# Editing a helical minibinder against a DUF4249 family protein

A tyrosine stands on the exposed sheet of this target, a bacterial DUF4249 family protein, with acidic side chains beside it and a spread of aliphatic and polar ones across the neighbouring strands.

The target sequence: MKYLVQLSIVMMFLIHGCVKPPEYSDGLLENIPAVINESDYFSLSILGDNYTDNKEWGLLFSTNPANLLLTTVIVKDVNIAASDSNFLYLINDLGDTVFNAIILNDFIFTSLDSLNVIGNPKKVIFDGKKFTGRLEYQMIINN

The starting binder, 63 residues long: NEEDEEEEQRIEELIEMQKELLKKLAEEGGENEEMIEMLIIIRSEINRLRQRLEQRRLRRQQQ

Computed backbone of the complex, before any changes:
């Protein structure tokens, strides 16, 4: 009789302490990149929980050399071991890396770049190793 | 379907707001905390609406 009550209490502890399904947070599922990819706009949103992956996205920008590229990177709630390197790259149409970031801590970066200097943006790469945090990477073609 | 078209239009409007906010943030050198918070909020709403739209489309296919 008493053992059944004790077992029930232990089962309640296990249920309460054991599982919360992955939450939908800020319109994101954990470890599933959300992408918008248009002729003048690219956006990458990642909610990471020990996210390890190497992902690439070909850009769809309609460009000319007079255009400007506005870039914003927002990284928040980072919890990454110092030994785990996480990278974000922008590659132009000549295969050159024209922007890169190593993700170590929370940061905000903005940039305005002339396409006649950096070339046509063609590809974004996220190279993640146990990424925990929130990444918001956005670009627009201006002018 | 009308509900899907209305949400797609809202998503497009939010994307345009995001683009305008990004331009304004760049004009201010990227140091406006209120604008940065708004960028996050708008992007999150876009993601939420896209997920709802996808869920409704999947449910319709199962009927």
């Amino acid at each position: 009789m008493k053992y059944l009550v004790q077992l029930s209490i232990v089962m309640m502890f296990l249920i309460h302490g054991c599982v919360k399904p992955p939450e939908y947070s800020d319109g994101l599922l954990e470890n599933i990149p959300a992408v918008i990819n248009e002729s003048d706009y690219f956006s990458l949103s990642i909610l990471g929980d020990n996210y390890t992956d190497n992902k690439e996205w070909g850009l769809l920008f309609s460009t000319n050399p007079a255009n400007l590229l506005l870039t914003t990177v927002i990284v928040k709630d980072v919890n990454i071991a110092a030994s785990d390197s996480n990278f974000l790259y922008l590659i132009n149409d000549l295969g050159d890396t024209v922007f890169n970031a190593i993700i170590l801590n929370d940061f905000i970066f903005t940039s305005l770049d002339s396409l006649n200097v950096i070339g046509n943006p063609k590809k974004v790469i996220f190279d993640g190793k146990k990424f925990t945090g929130r990444l918001e990477y956005q670009m627009i073609i201006n002018n | 379907n009308e509900e899907d078209e209305e949400e797609e239009q809202r998503i497009e409007e939010l994307i345009e707001m995001q683009k305008e906010l990004l331009k304004k943030l760049a004009e201010e050198g990227g140091e406006n905390e209120e604008m940065i918070e708004m960028l996050i909020i708008i992007r999150s709403e876009i993601n939420r609406l896209r997920q709802r739209l996808e869920q409704r489309r999947l449910r319709r296919q199962q009927q």

The binder lays two helices on this face. Helix 1 covers that tyrosine, target Y41, along with Q138 and I140, while helix 2 runs from target I74 toward the loop around G27. Every structure and binding outcome here is computed, and none has been measured. Each variant is built on the working design, meaning the best so far, and compared with it.

## K19E

Modelling K19E suggests far poorer binding to the target. Binder K19, on helix 1, forms salt bridges with target E38 and D40 and rests against Y41 and I140. With glutamate there, no reliable placement of the binder emerges, probably because attraction to the two carboxylates has become repulsion. The lysine stays.

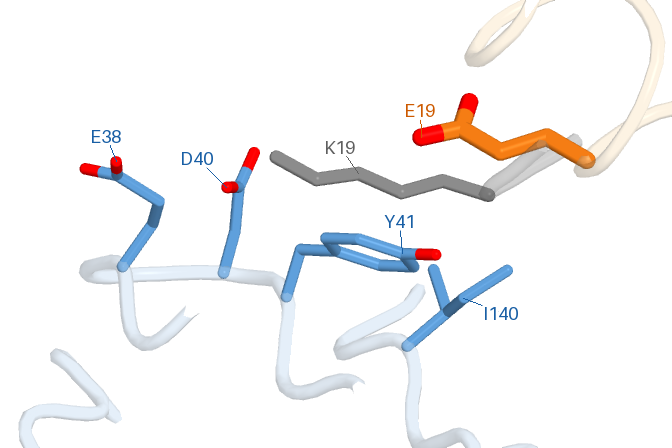
K19E, with the old side chain gray, the new one orange, and target E38, D40, Y41 and I140 blue. Here and below, any dashes link polar atoms that lie close in one sampled model; only those that persist from model to model count as bonds in the text.

## E37N

Carrying E37N, the binder is essentially unchanged in predicted binding. On helix 2, E37 pairs with target K76, whereas asparagine finds no lasting partner, and binder I40 picks up target Y24. Either the salt bridge is worth little, as is common near solvent, or the new contact offsets its loss. The edit is not kept.

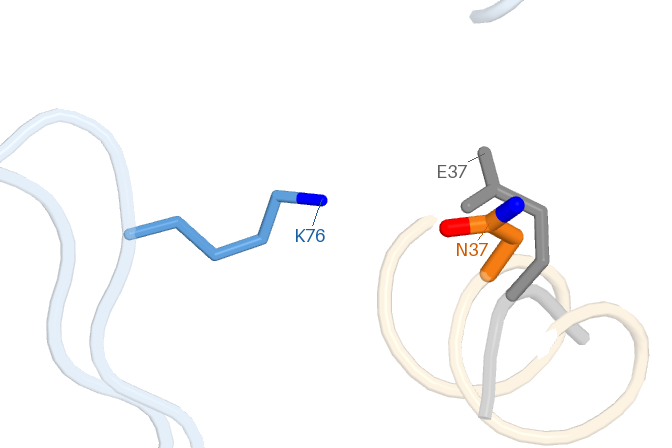
E37N shown with target K76.

## G30L

With G30L, predicted binding stays about where it is. G30, in the loop between the binder's helices, only grazes target I108 and T110. Leucine lies against target T110 and S111 and makes a backbone hydrogen bond to T110. The added contact brings no evident advantage, so glycine remains.

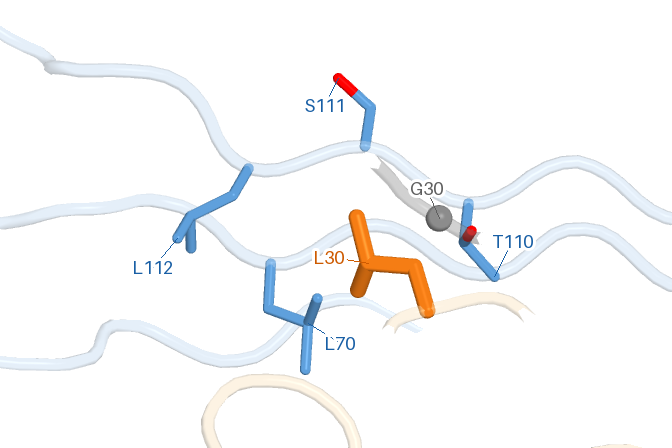
G30L beside target L70, T110, S111 and L112.

## R43I

With R43I included, the binder is expected to fall far short of the working design. Binder R43 reaches from helix 2 to hydrogen-bond with target S43, S45 and the A34 backbone, leaning on target I36 as well. Isoleucine merely touches target E136, and among other rearrangements binder K19 loses its bridge to target E38. A short, branched hydrocarbon presumably cannot serve this polar patch.

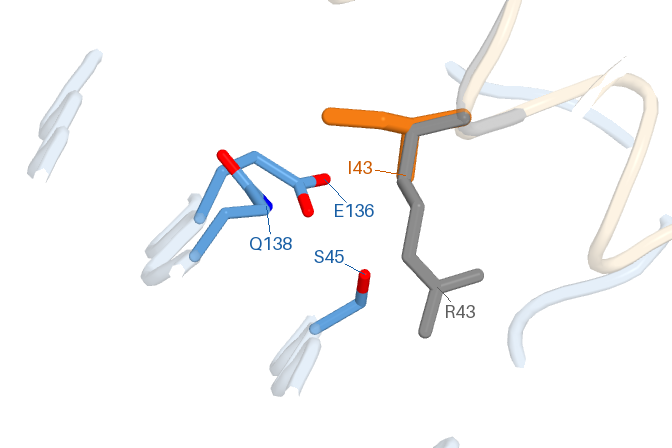
R43I with target S45, E136 and Q138, the old binder superposed on the new pose.

## N47R

N47R is predicted to make a much weaker binder. N47, on helix 2, sits against G27 and L28 of the target loop, and the arginine variant has no convincing docked position. Acidic target residues lie nearby, but the likely difficulty is size: a spot that close to the loop may have little room for arginine.

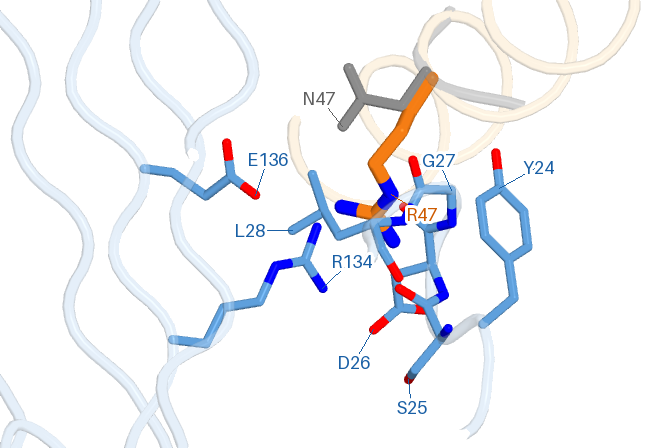
N47R laid onto the earlier pose, with target Y24 through L28, R134 and E136.

## Q18R

The calculation for Q18R points to poorer binding. Binder Q18, on helix 1, hydrogen-bonds to target Q138. Arginine still touches Q138 and adds hydrogen bonds to target Y41 and S43 and a salt bridge to E136. However, the binder shifts, and its R43 leaves target A34, I36 and S43 for D26. The local gains seem to come at the expense of that network, and the starting sequence remains the working design.

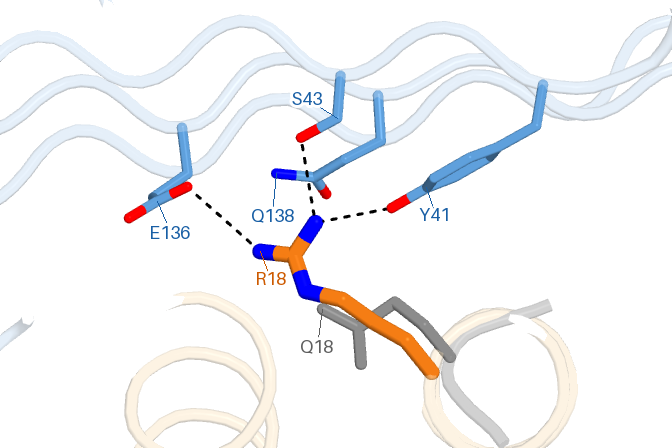
Q18R among target Y41, S43, E136 and Q138.

## I15E

Carrying I15E, the binder improves in predicted binding. I15, on helix 1, rests on target I36 and Y41, which glutamate hardly reaches. The binder settles differently: its Q18 gains a hydrogen bond to target Y41 and its L25 meets target L70, while its K19 gives up target D40 and I140 and its E8 comes close to the like charge of target D26. Any benefit plausibly comes from this reseating, since the glutamate's own contacts do not explain it. I15E is carried forward.

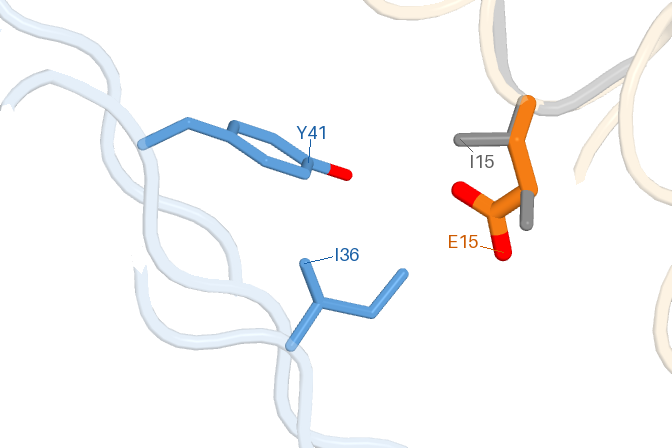
I15E with target I36 and Y41, the old binder superposed on the new pose.

## L22H

With L22H, computed binding drops sharply. Binder L22 projects from helix 1 onto target L70, Q138 and I140, a largely nonpolar seat. The histidine variant cannot be placed with confidence. A flat, polar ring is probably a poor substitute for leucine between aliphatic side chains, and the edit is dropped.

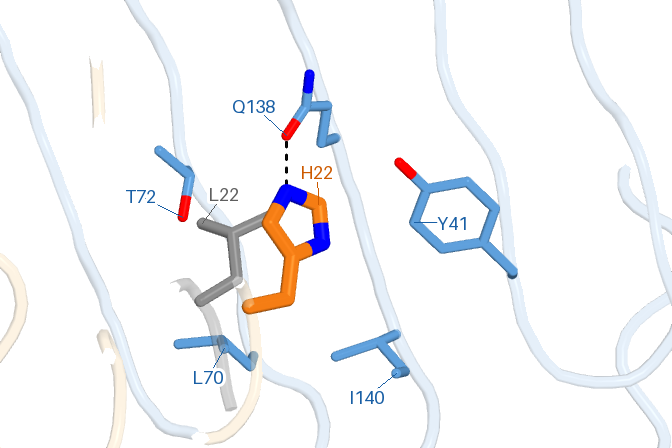
L22H among target Y41, L70, T72, Q138 and I140.

## R50K

With R50K in place, the binder is expected to outbind the working design. In the current pose R50, on helix 2, lies along target G27 and L28, shares a main-chain hydrogen bond with L28 and also bonds to target S45. Lysine keeps the loop contacts and lets S45 go. Elsewhere, binder E12 meets target Y24, and binder E8 and L53 part from target D26. The slimmer cation may let the loop settle better, easing the repulsion between E8 and D26. The working design becomes I15E/R50K.

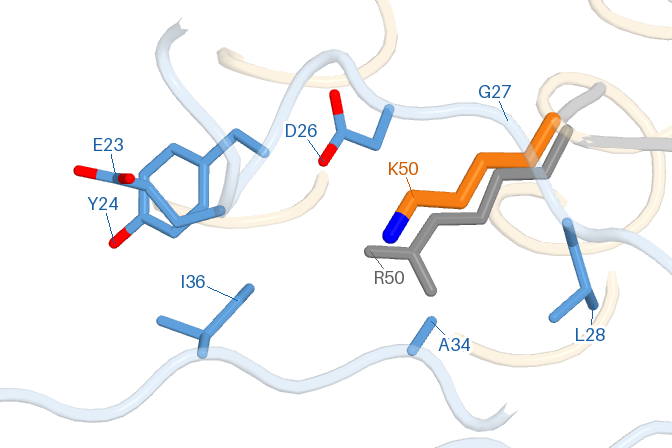
R50K with target E23, Y24, D26, G27, L28, A34 and I36.

## R43M

R43M is predicted to give a far weaker binder. Binder R43 now hydrogen-bonds to target S45, forms a salt bridge with E136 and lies against Q138. Methionine yields no dependable pose. It offers more reach than isoleucine but likewise lacks charge and hydrogen-bond donors, which suggests that the guanidinium is what counts.

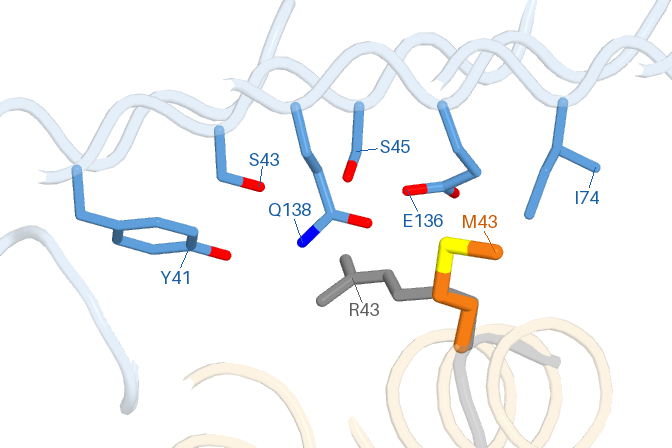
R43M laid onto the earlier pose, with target S43, S45, E136 and Q138.

## L22H on I15E/R50K

Modelling L22H on this background again suggests much poorer binding. Binder L22 still occupies its seat on target L70, Q138 and I140, and histidine again leaves the complex ill defined. The apparent need for an aliphatic side chain holds with either residue at binder position 50.

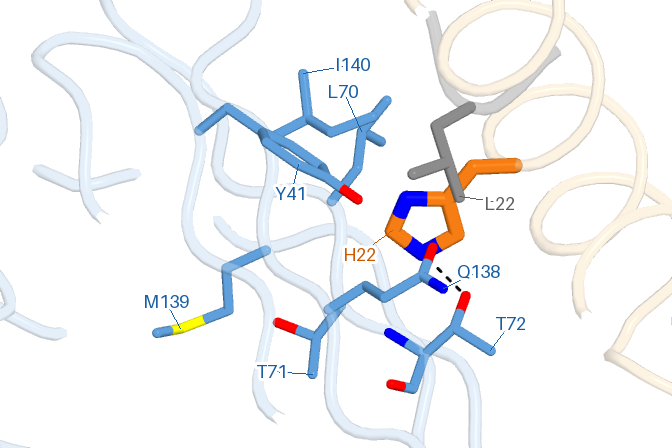
L22H with target Y41, L70, T72, Q138 and I140.

## A26M

Carrying A26M, the binder is impaired in modelled binding. A26, late in helix 1, touches target L70 and N142. Methionine keeps both and extends to target I140 and I141, but binder L39 loses target T72 and I74. The extra bulk may prop the other helix off the sheet, so that one contact is bought with another. Alanine is retained.

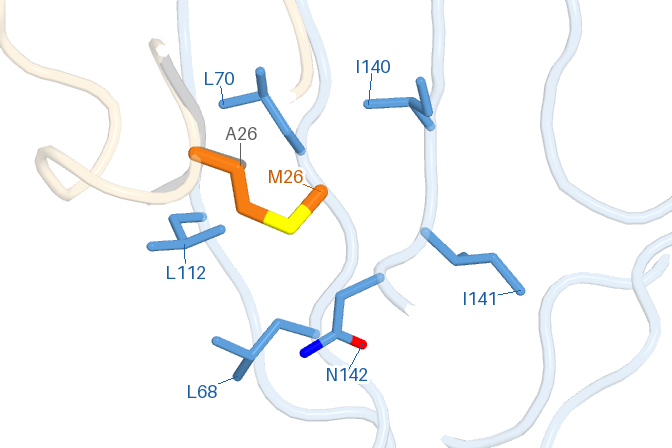
A26M with target L70, I140, I141 and N142, the old binder superposed on the new pose.

## G30S

With G30S, predicted binding falls a long way. In the working design the backbone of binder G30 hydrogen-bonds to target T110, and with serine no trustworthy pose is found. Leucine is tolerated here in the starting design, so glycine is not an absolute requirement. Perhaps the reseated loop has less freedom to accommodate a side chain, though the contacts do not settle this.

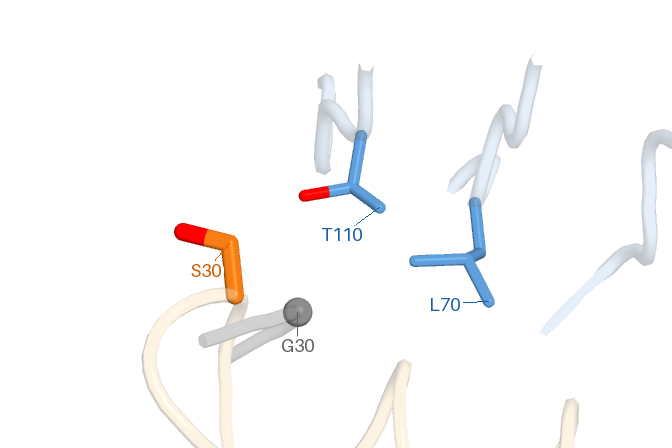
G30S laid onto the earlier pose, beside target L70 and T110.

## L39Q

With L39Q included, the binder is expected to underperform the working design. L39, on helix 2, covers target T72 and I74, whereas glutamine only brushes these and Q138. The pose shifts: binder K19 regains target D40, but binder G30 and I36 lose target T110, and binder E12 loses target Y24. An amide probably covers this nonpolar patch too poorly to hold the helix in place.

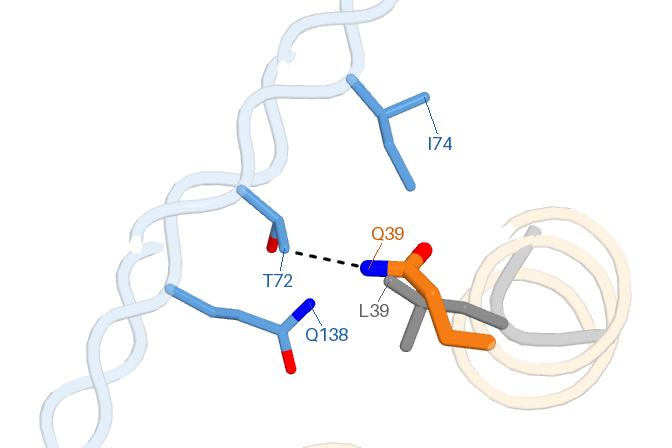
L39Q over target T72, I74 and Q138.

## Q18R on I15E/R50K

Here Q18R is predicted to make a far weaker binder. Binder Q18 now hydrogen-bonds to both target Y41 and Q138, and the arginine variant has no well-defined position. Arginine fares badly on both backgrounds, possibly because a second long cation crowds the polar patch that binder R43 already uses.

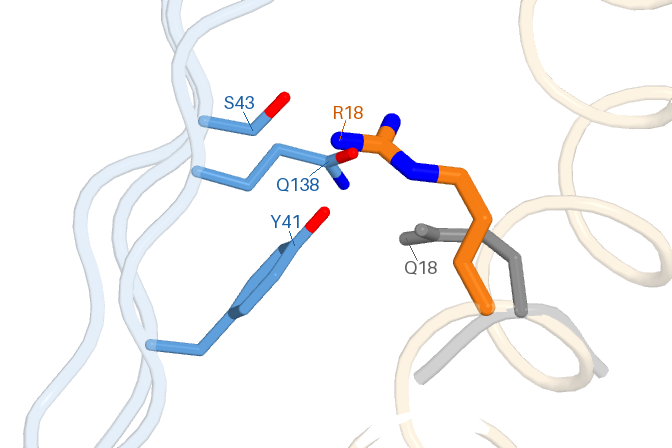
Q18R laid onto the earlier pose, with target Y41, S43 and Q138.

## G30P

The calculation for G30P indicates much poorer binding. Where binder G30 holds target T110 through its backbone, the proline variant fails to dock convincingly. Proline restricts the main chain and has no amide hydrogen, but serine does badly too, so the simpler inference is that this loop has become sensitive to substitution in the current pose.

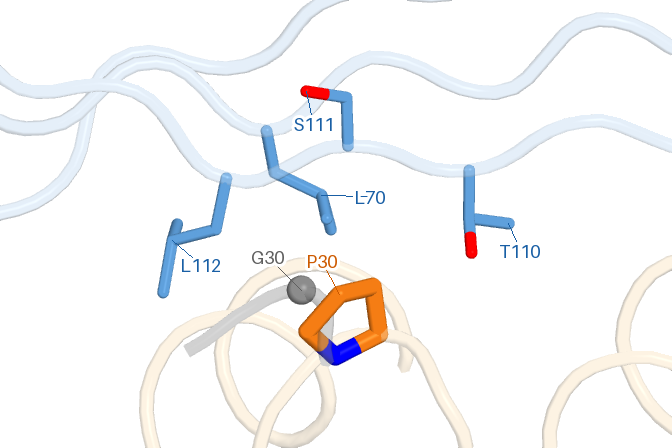
G30P beside target L70, T110, S111 and L112.

## E12R

Carrying E12R, the binder is severely impaired in predicted binding. E12, on helix 1, rests against target Y24, and no reliable complex emerges with arginine. That contact alone does not explain so large a loss, particularly as the target loop is acidic. The charge reversal might instead disturb the binder's own helices.

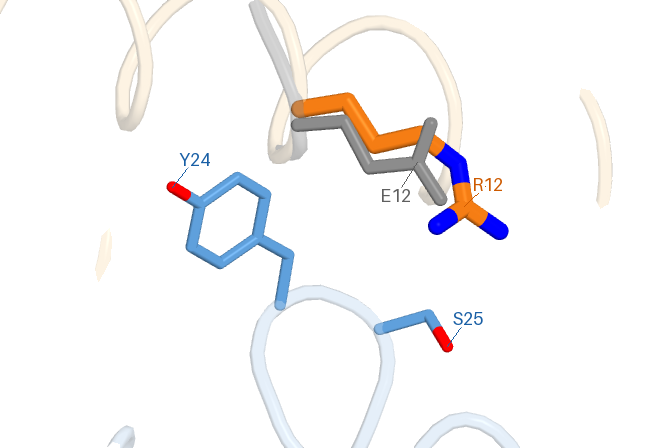
E12R laid onto the earlier pose, with target Y24 and S25.

## A26E

With A26E, computed binding goes down steeply. Binder A26 fits against target L70 and N142, and glutamate leaves the binder without a credible placement. Taken with methionine, this suggests a space suited to a small residue, with an added penalty for putting charge against the target's leucine.

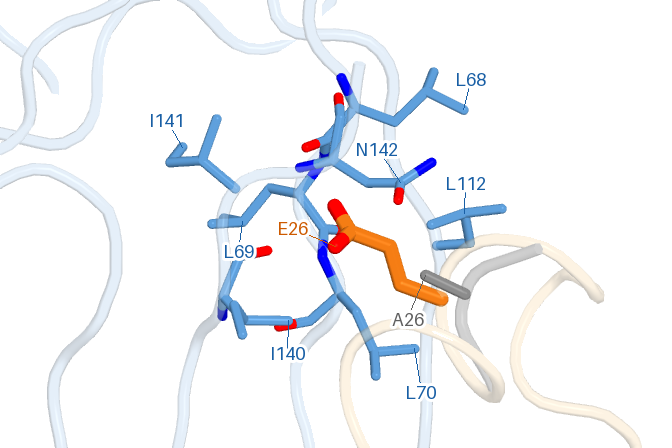
A26E laid onto the earlier pose, with target L70, L112, I140 and N142.

## The I15E/R50K design and what the target wants

The best design carries I15E/R50K and is predicted to bind far better than the start, with a confidently modelled interface.

Its sequence: NEEDEEEEQRIEELEEMQKELLKKLAEEGGENEEMIEMLIIIRSEINRLKQRLEQRRLRRQQQ

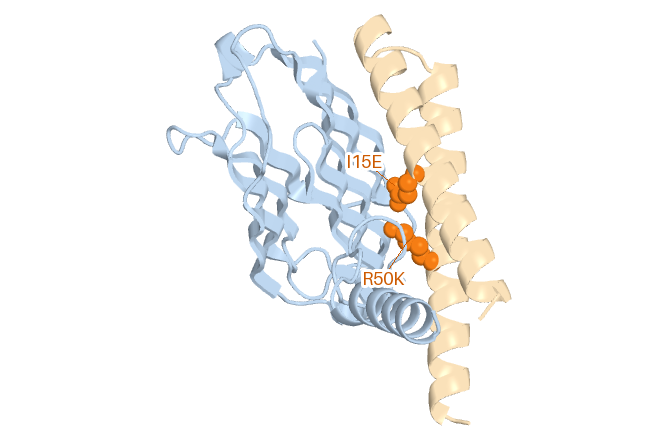
The whole final complex, with the target pale blue, the binder pale orange and the side chains changed by I15E/R50K as orange spheres.

The predictions favor aliphatic side chains over the nonpolar part of the sheet: binder L22 on target L70 and I140, and binder L39 on target T72 and I74, with a small alanine at binder position 26. The polar part calls for matched partners. Binder R43 engages target S45 and E136, binder Q18 links target Y41 and Q138, and binder K19 supplies a positive charge for target E38.

Around the edges, the favored binder has E12 and E15 against target Y24, a compact N47 and a lysine at 50 against target L28, and a loop glycine at 30 beside target T110. The starting salt bridge from binder E37 appears dispensable.

On the binder, the predictions argue against reversing the charge at 12 or 19, polar residues at 22 or 39, hydrophobic replacements for R43, and added bulk at 18, 26 or 47. Extra contacts at the edited position are a poor guide here, so each edit is best judged by how both helices sit afterwards.